Nanobody edits against a tetratricopeptide repeat protein from Phycisphaerae

The target is a tetratricopeptide repeat (TPR) protein from Phycisphaerae, possibly one domain of a longer chain. TPR proteins are built from repeated pairs of helices and often serve as docking surfaces for other proteins.

Target sequence: MSNASDRLTKLQAMLERQPGDTFTLYAIGLEYKKAGDHERAIEHLDKVIQFDPGYCYAYYQKGQILETVGDIDAAKTVYQAGIASARAKGDAHALSELQGALQMIE

The binder is a nanobody, a single antibody domain that makes most of its contacts through three loops, CDR1 to CDR3.

Starting nanobody sequence: QVQLQESGGGLVQAGGSLRLSCKASGITFILDIMTWYRQAPGKERELVALIFDDQRSNTVDSVKGRFTISRDNVQNTVYLEMNNLKPEDTAVYYCNALSVSRNRFYWGQGTQVTVSS

Co-folded model of the target and the binder:
């Protein structure tokens, strides 16, 4: 039985050897999101943003979680920060995704 | 001992494709995660894609839709299919494997990918 807690254990072992790796932190955040542990998911996505404010999809994922838990005002705020990040980076695809997500809840 | 050997690098024009391979030999235990990293000149090494022994995988968003990671657990080989290559993909690509039971990473020597405009 392969499951999210097995993958989480493996990713955490990977992170211990490379503590600031934003892709590994992001992957852990996504595993917690899939498991429904929204608090730990946001915690790791926040670390991604702390290490790399240009990691546009971390804002998107955090906004999705905030919508799921019903904090629509916080979701709007994080999508707006992601839009600013995507513009600064010149990431047109991420910009479109974030704008679409914000539009759906405005 | 455990040895990771990359192959498949080279020179390619923008828009082209390459398939990288990395074979792990000397394995008597599970490789829990196999990963491709890359390092461009003057930049830090960055993770590109990883794949678990259960075949679940993740890729960084900058290469999503262009790069696909896969692995053959019988051959202990990980692959990176790279399509629609861009000059910014130019880097040395490194194969990495994590063993949880051994609590360590294993690294390949790297293979050069050069994408000309």
């Amino acid at each position: 039985m392969s499951n999210a807690s097995d993958r989480l254990t493996k990713l955490q072992a990977m992170l211990e050897r490379q503590p600031g790796d934003t892709f590994t932190l992001y992957a852990i955040g996504l595993e917690y999101k899939k498991a429904g542990d929204h608090e730990r998911a946001i915690e790791h996505l926040d670390k991604v943003i702390q290490f790399d404010p240009g990691y546009c999809y971390a804002y998107y994922q955090k906004g999705q979680i905030l919508e799921t838990v019903g904090d629509i005002d916080a979701a709007k705020t994080v999508y707006q920060a992601g839009i600013a990040s995507a513009r600064a980076k010149g990431d047109a695809h991420a910009l479109s995704e974030l704008q679409g997500a914000l539009q759906m809840i405005e | 001992q455990v040895q990771l050997q990359e192959s498949g690098g080279g020179l390619v024009q923008a828009g082209g494709s390459l398939r990288l391979s990395c074979k792990a030999s000397g394995i008597t235990f599970i490789l829990d995660i196999m990963t491709w990293y890359r390092q461009a000149p003057g930049k830090e090494r960055e993770l590109v894609a990883l794949i678990f022994d259960d075949q679940r995988s993740n890729t960084v968003d900058s290469v999503k839709g262009r790069f696909t990671i896969s692995r053959d657990n019988v051959q202990n080989t990980v692959y990176l299919e790279m399509n629609n290559l861009k000059p910014e993909d130019t880097a040395v690509y490194y194969c990495n494997a994590l063993s949880v039971s051994r609590n360590r990473f294993y690294w390949g020597q790297g293979t050069q990918v050069t994408v000309s405009s």

Residues are numbered sequentially along each chain, not by an antibody scheme. The structures and all effects on binding come from a prediction model's scoring of the interface; nothing here was measured.

The site lies mostly on target helices and has two characters. One part is basic, with target Arg7, Lys10 and Arg17, and Lys34 further along. The other is greasy, with target Leu11, Met14 and Phe23. In the starting nanobody, the acids Asp32, Asp53 and Asp54 pair with the basic part, while Ile33, Leu47, Leu50, Phe52, Leu98 and Phe105 supply most of the nonpolar contact. Each round below tests its edits on the baseline, meaning the best design up to that point.

Round 1. The edit is threonine in place of Asp54, in CDR2. It is predicted to bind far more weakly, and the baseline stays. Asp54 forms a salt bridge with target Arg7. With threonine the model finds no placement it trusts, so no new contacts can be read. A likely reason is charge: threonine is neutral and cannot form that salt bridge.

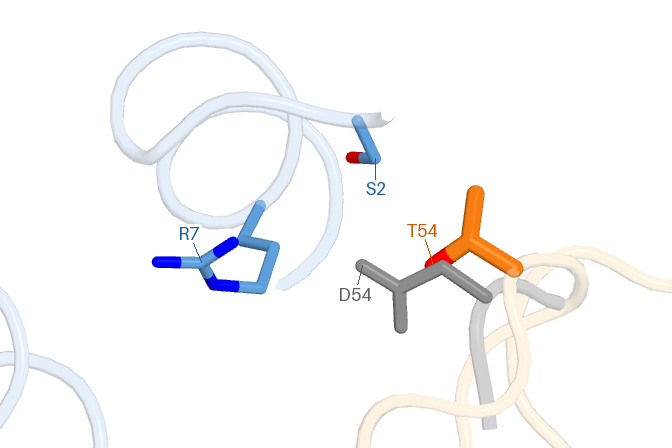
Close-up of threonine (orange) in place of Asp54 (gray), with target residues Ser2 and Arg7 in blue. In every panel, a dashed line is a polar contact in that particular model; the text follows the consensus of the predictions, so the two can differ.

Round 2. This round puts glutamate in place of Phe52, in CDR2. Computed binding goes down sharply, so the edit is dropped. Phe52 rests against target Arg7, Lys10 and Leu11. Glutamate might be expected to suit the two basic residues, yet the predicted complex is not reliable enough to show what it does. The loss probably reflects giving up a large aromatic surface for a smaller, charged side chain.

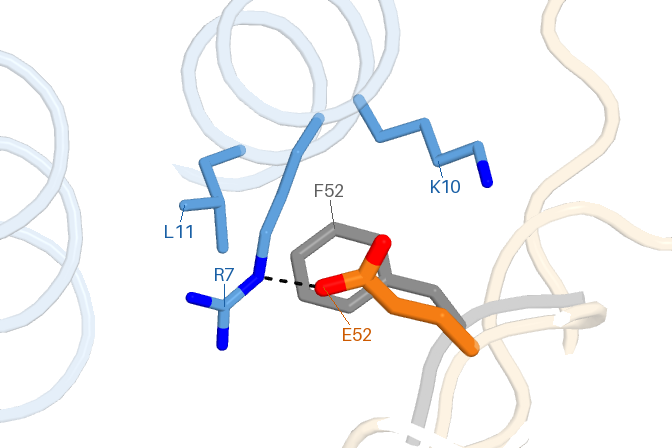
Close-up of glutamate in place of Phe52, with target residues Arg7, Lys10 and Leu11.

Round 3. Three edits come together: serine in place of Asp54, glutamine in place of Asn103 and alanine in place of Phe105, the last two in CDR3. The design ranks far lower, and the baseline is kept. At stake are the Asp54 salt bridge with target Arg7, a hydrogen bond from the backbone of Asn103 to target Arg17, and the contact of Phe105 with target Met14, Arg17 and Gln18. The modelled pose is again unreliable. Serine removes a charge and alanine removes an aromatic ring, but the round cannot say which edit costs most.

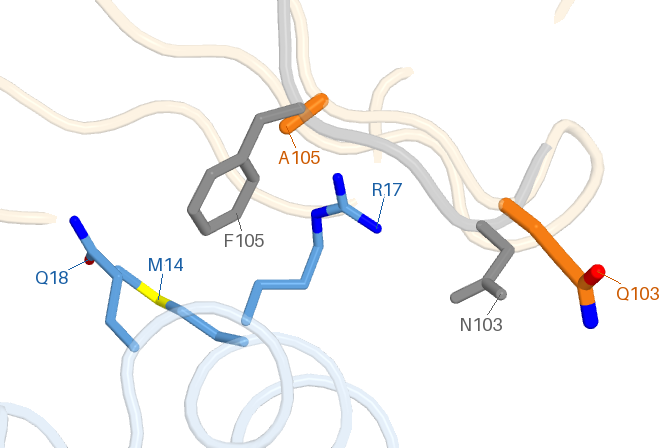
Close-up of alanine in place of Phe105 and glutamine in place of Asn103, laid onto the baseline's pose, with target residues Met14, Arg17 and Gln18.

Round 4. Glutamate in place of Phe52 returns, now with aspartate in place of Arg56 and isoleucine in place of Thr59, all in CDR2. The trio is expected to reduce affinity, and it is not carried forward. This time the contacts can be read. Glu52 forms salt bridges with target Arg7 and Lys10 and a hydrogen bond with target Ser2. Meanwhile Asp32 loses its salt bridge with Lys10, Asp54 loses its own with Arg7, and Ile33 loses touch with Leu11. Asp56 still lies against Arg7, Asn58 gains a hydrogen bond to Arg7, and residue 59 only grazes Phe23 before and after. The new acid seems to compete for basic partners that are already taken, though the three edits cannot be separated.

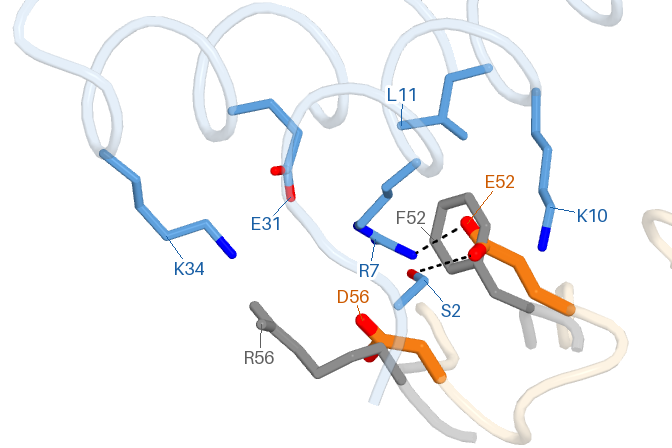
Close-up of glutamate in place of Phe52 and aspartate in place of Arg56, with target residues Ser2, Arg7, Lys10, Leu11, Glu31 and Lys34.

Round 5. The edit is glutamate in place of Arg56, in CDR2. It ranks higher and becomes the new baseline. Arg56 sits against target Arg7, with Lys34 also close, so positive charges crowd together. Glu56 keeps the contact with Arg7, and neighbouring Asp53 gains a hydrogen bond to target Ser2. Relief from like-charge repulsion is the probable reason.

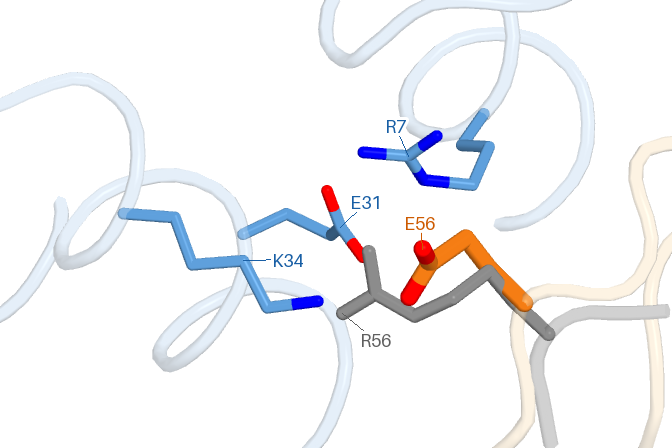
Close-up of glutamate in place of Arg56, with target residues Arg7, Glu31 and Lys34.

Round 6. Serine replaces Asp32, in CDR1. The design is predicted to bind far more weakly, and the baseline stands. Asp32 touches target Lys10 and forms a salt bridge with it. Serine is neutral and cannot keep that salt bridge, but the model gives no dependable pose, so the contacts alone do not show why the drop is so large.

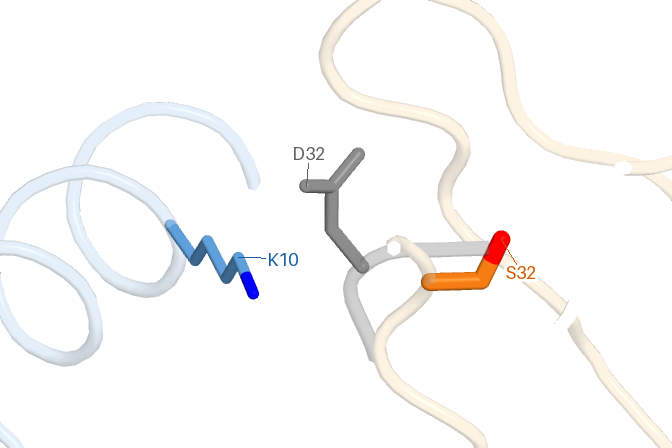
Close-up of serine in place of Asp32, with target residue Lys10.

Round 7. Here proline stands in place of Leu98, in CDR3. Computed binding falls a long way, and the edit is rejected. Leu98 rests on target Met14; Pro98 has no lasting contact with the target. Ile33 also loses Leu11 and Met14, and Tyr37 loses its hydrogen bond to Gln18. Asp53 gains contact with Met1 and a hydrogen bond to the backbone of Ser2, and Asp61 now touches Tyr55, but these gains do not make up the difference. Proline, smaller and more rigid, probably cannot fill leucine's place.

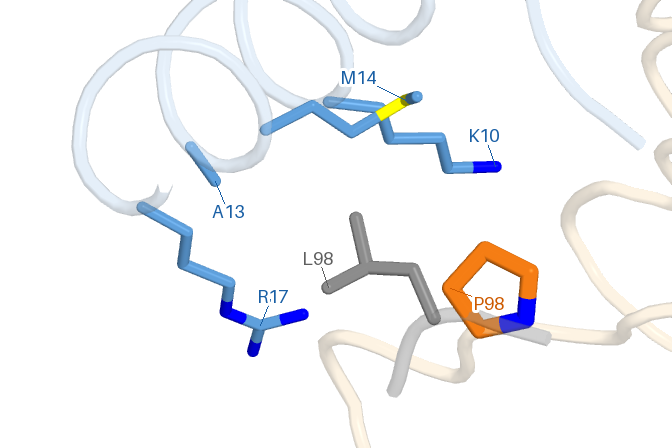
Close-up of proline in place of Leu98, with target residues Lys10, Ala13, Met14 and Arg17.

Round 8. The edits are asparagine in place of Phe52, aspartate in place of Asn103 and leucine in place of Arg104. Together they rank far lower, and none is kept. Phe52 covers target Arg7, Lys10 and Leu11, the backbone of Asn103 bonds to Arg17, and Arg104 makes only slight contact with Arg17. No trustworthy pose emerges. Asparagine is smaller and more polar than phenylalanine, a plausible part of the loss, but the edits are not tested apart.

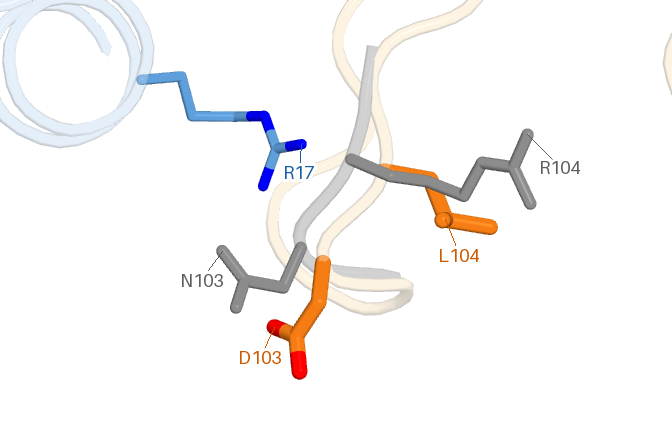
Close-up of aspartate in place of Asn103 and leucine in place of Arg104, laid onto the baseline's pose, with target residue Arg17.

Round 9. Aspartate in place of Phe52 is combined with phenylalanine in place of Asn58 and glutamine in place of Leu98. The set is expected to reduce affinity greatly, so the baseline is unchanged. Asn58, in CDR2, touches target Phe23, and Leu98 touches Met14. With no clear pose, the fate of Phe58 beside Phe23 stays unknown. Two of the edits swap nonpolar side chains for polar or charged ones, which may be what hurts.

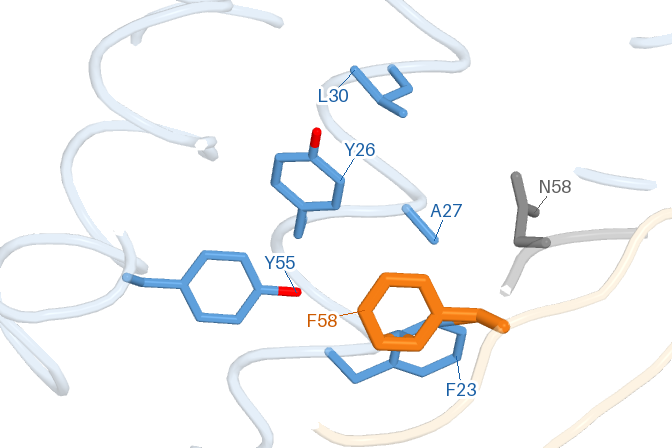
Close-up of phenylalanine in place of Asn58, with target residues Phe23, Tyr26, Ala27, Leu30 and Tyr55.

Round 10. Proline takes the place of Phe105, in CDR3. This single edit is predicted to bind much more weakly, and it is discarded. Phe105 lies across target Met14, Arg17 and Gln18. The model cannot place the proline variant with confidence. The likeliest cause is lost surface, since proline is smaller and has no aromatic ring.

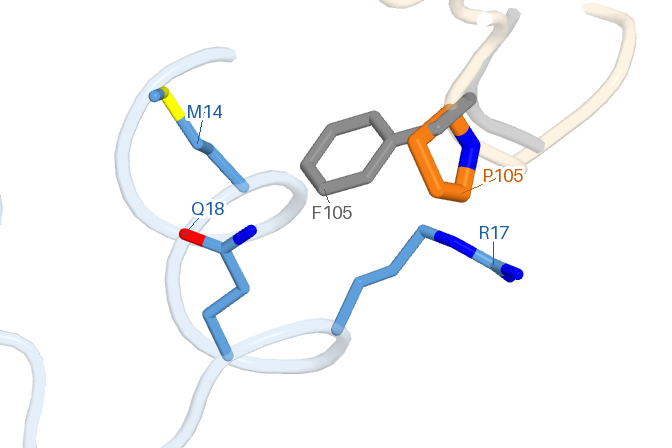
Close-up of proline in place of Phe105, laid onto the baseline's pose, with target residues Met14, Arg17 and Gln18.

Round 11. The edit is tryptophan in place of Phe52. It ranks far lower, and the baseline keeps its phenylalanine. Tryptophan is also aromatic, so it might seem a safe swap against target Arg7, Lys10 and Leu11. The predicted complex is too uncertain to show its contacts. Tryptophan's greater bulk may simply not fit here.

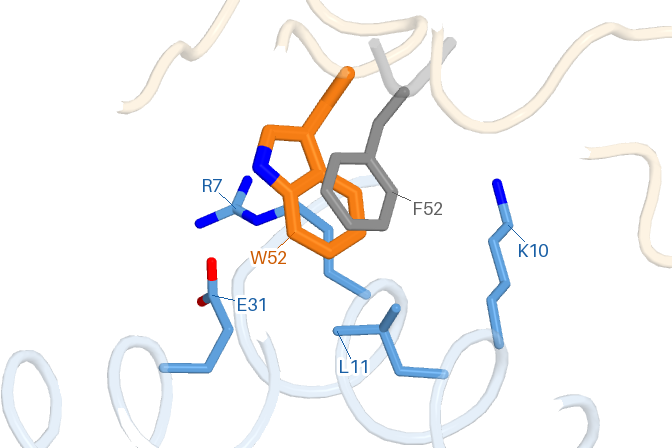
Close-up of tryptophan in place of Phe52, with target residues Arg7, Lys10, Leu11 and Glu31.

Round 12. Serine stands in for Leu98. Computed binding goes down, though not drastically, and the edit is not kept. Ser98 gives up the contact with target Met14 and gains a hydrogen bond to Arg17. Asn103 trades its backbone hydrogen bond to Arg17 for one that is not made by its backbone. Leu50 also loses Met14, and Asn58 loses Phe23. The new polar contacts apparently do not repay the nonpolar ones.

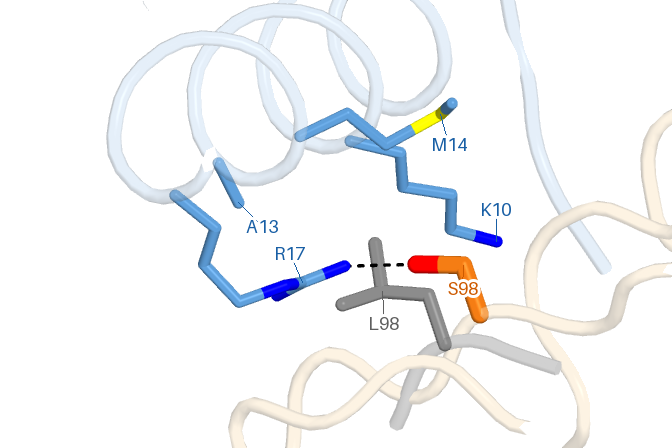
Close-up of serine in place of Leu98, with target residues Lys10, Ala13, Met14 and Arg17.

Round 13. Threonine in place of Asp32, isoleucine in place of Leu50 and valine in place of Leu98 are tried together. They are predicted to bind far more weakly, and the baseline holds. Asp32 pairs with target Lys10, Leu50 (CDR2) touches Met14 and Phe23, and Leu98 touches Met14. The modelled pose is not reliable. Two of the swaps keep a nonpolar side chain and one removes a charge, but nothing here shows which matters.

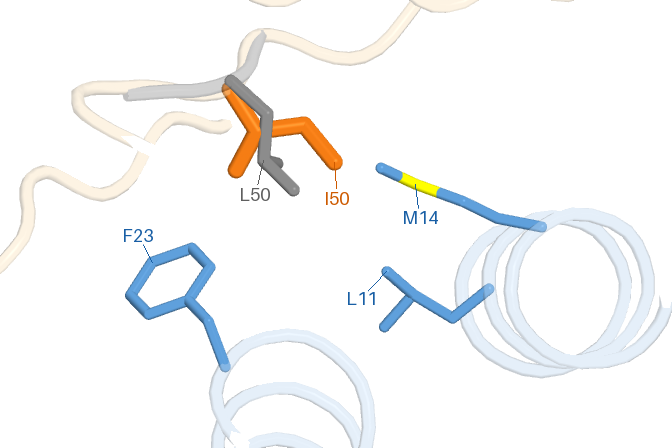
Close-up of isoleucine in place of Leu50, laid onto the baseline's pose, with target residues Leu11, Met14 and Phe23.

Round 14. Histidine replaces Asn58. The edit is expected to enhance affinity and is carried into the new baseline. Asn58 touches only target Phe23. His58 keeps that contact, reaches Ala27, Leu30 and Glu31 as well, and forms a hydrogen bond with Glu31; the bond between Asp53 and Ser2 is lost. Histidine's larger ring, which is also polar, probably suits a spot where greasy residues lie beside an acid.

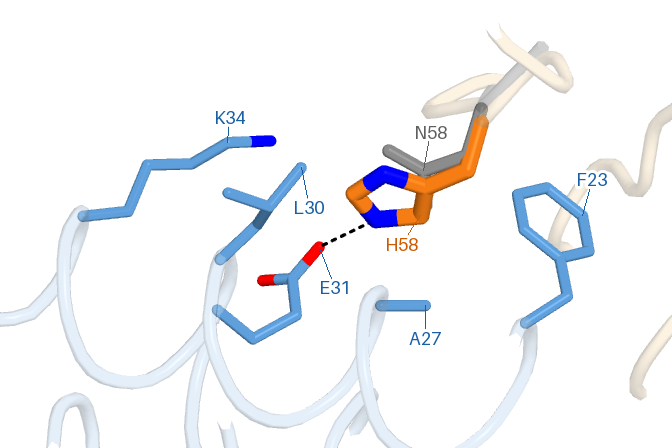
Close-up of histidine in place of Asn58, with target residues Phe23, Ala27, Leu30, Glu31 and Lys34.

Round 15. Three edits arrive together: proline in place of Leu31 in CDR1, and methionine in place of Gln55 and serine in place of Glu56 in CDR2. The design ranks higher, and all three join the baseline. Positions 31 and 55 have no steady contact with the target before or after. Glu56 touches target Arg7 and has a salt bridge with Lys34; Ser56 keeps only the former. Elsewhere, Tyr37 gains contact with Gln18 and Leu47 with Met14. The gain comes despite a lost salt bridge, and the contacts do not show which edit brings it.

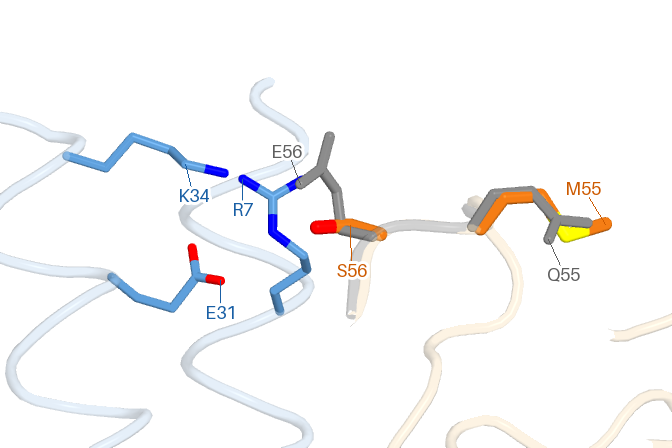
Close-up of serine in place of Glu56 and methionine in place of Gln55, with target residues Arg7, Glu31 and Lys34.

Round 16. Glycine in place of Asp32 leaves computed binding about level, so the baseline is retained. Asp32 has its salt bridge with target Lys10, whereas Gly32, with no side chain, only skims that residue. In this baseline the salt bridge seems to add little. Serine at the same position fared far worse in an earlier baseline, and the contacts do not explain the contrast.

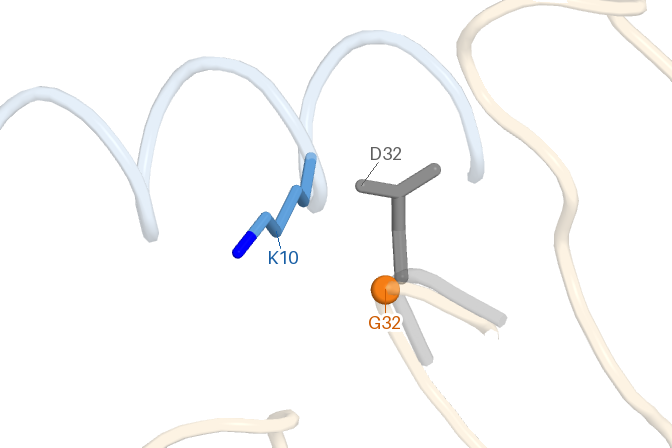
Close-up of glycine in place of Asp32, with target residue Lys10.

Round 17. The edits are isoleucine in place of Phe52, asparagine in place of His58 (undoing round 14) and tyrosine in place of Val100, in CDR3. Predicted affinity drops steeply, and none is adopted. Phe52 covers target Arg7, Lys10 and Leu11, His58 reaches Phe23, Ala27, Leu30 and Glu31, and Val100 touches Lys10. No dependable pose replaces them. Losing two aromatic rings is a plausible cause, but the share of each edit is unknown.

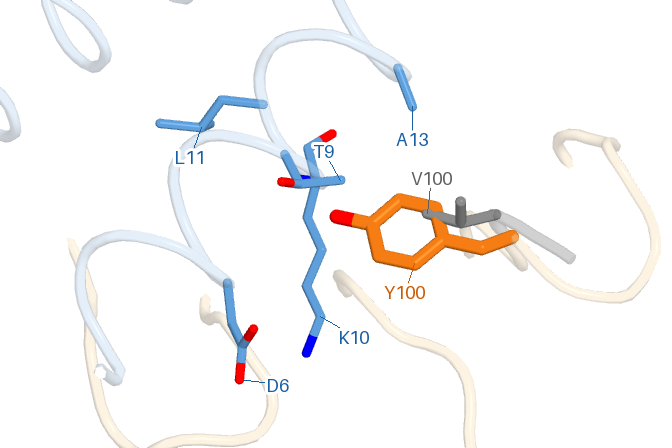
Close-up of tyrosine in place of Val100, laid onto the baseline's pose, with target residues Asp6, Thr9, Lys10, Leu11 and Ala13.

Round 18. Threonine in place of Ile33 (CDR1), leucine in place of Asp54 and valine in place of Leu98 form the next set. It ranks far below the baseline, which stays. Ile33 touches target Lys10, Leu11 and Met14, Asp54 pairs with Arg7, and Leu98 rests on Met14. The model offers no reliable pose. Leucine cannot replace the charge of Asp54, which may account for part of the loss.

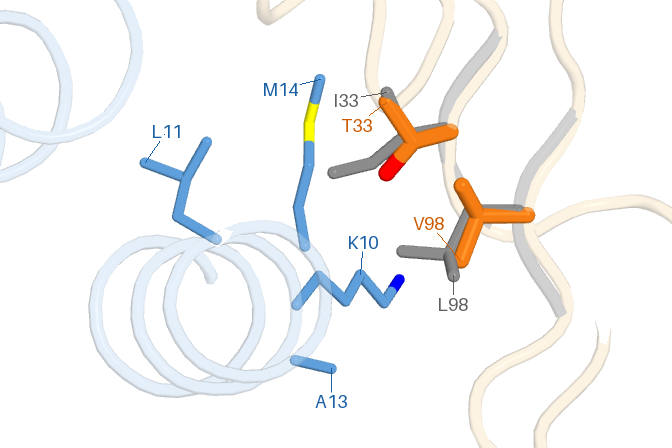
Close-up of threonine in place of Ile33 and valine in place of Leu98, laid onto the baseline's pose, with target residues Lys10, Leu11, Ala13 and Met14.

Round 19. Serine in place of Asn103 is predicted to bind about as tightly as before, and the baseline does not change. The hydrogen bond to target Arg17 comes from the backbone of residue 103, and it is present with either side chain. That probably explains why the swap makes so little difference.

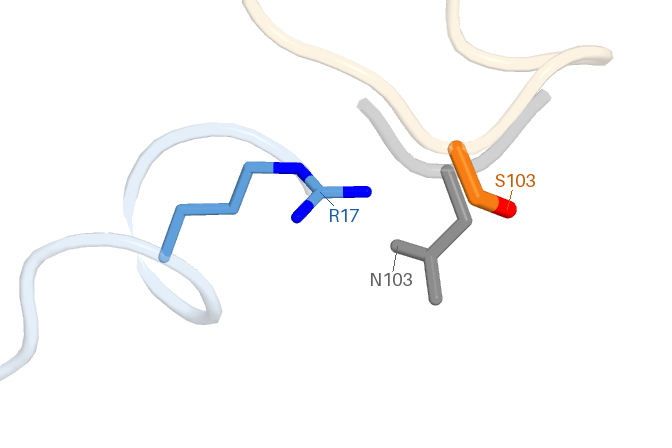
Close-up of serine in place of Asn103, with target residue Arg17.

The best design overall is therefore the one from round 15. It differs from the starting nanobody by proline at 31, methionine at 55, serine at 56 and histidine at 58, and it is predicted to bind far more tightly.

Final nanobody sequence: QVQLQESGGGLVQAGGSLRLSCKASGITFIPDIMTWYRQAPGKERELVALIFDDMSSHTVDSVKGRFTISRDNVQNTVYLEMNNLKPEDTAVYYCNALSVSRNRFYWGQGTQVTVSS

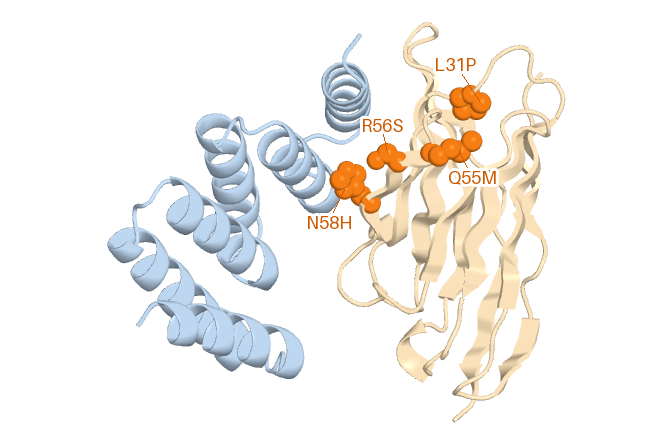
The whole final complex, with the target in pale blue, the nanobody in pale orange and the side chains that differ from the start as orange spheres.

What this target wants from a binder

The predictions favor a nanobody that matches both halves of the site. Against target Arg7, Lys10 and Leu11, position 52 calls for phenylalanine: glutamate and tryptophan each fail alone, and every set that replaces it also ranks lower. Beside it, position 54 favors aspartate for Arg7; threonine alone is costly, and serine and leucine do no better within sets.

Around target Met14, position 98 favors leucine, since proline and serine both lose ground alone, and valine and glutamine appear only in losing sets. Position 105 favors phenylalanine, with proline clearly worse and alanine tried only in company. Ile33 and Leu50 look useful from their contacts, but neither is tested alone.

Near target Arg7 and Lys34, position 56 should not be basic. Glutamate improves on arginine by itself, and serine is accepted as part of a set, so an acid is not essential. At position 58, histidine suits the mix of Phe23, Ala27, Leu30 and Glu31 better than asparagine; phenylalanine there is unresolved.

Position 103 contacts Arg17 through its backbone and tolerates serine, while glutamine and aspartate are tested only in sets. Position 32 remains open, because glycine is neutral in effect and serine is not. The benefit of proline 31 and methionine 55 cannot be separated from that of serine 56. Above all, the predictions advise against trading the nonpolar contacts at 52 and 98 for polar ones, even where a new hydrogen bond or salt bridge looks attractive.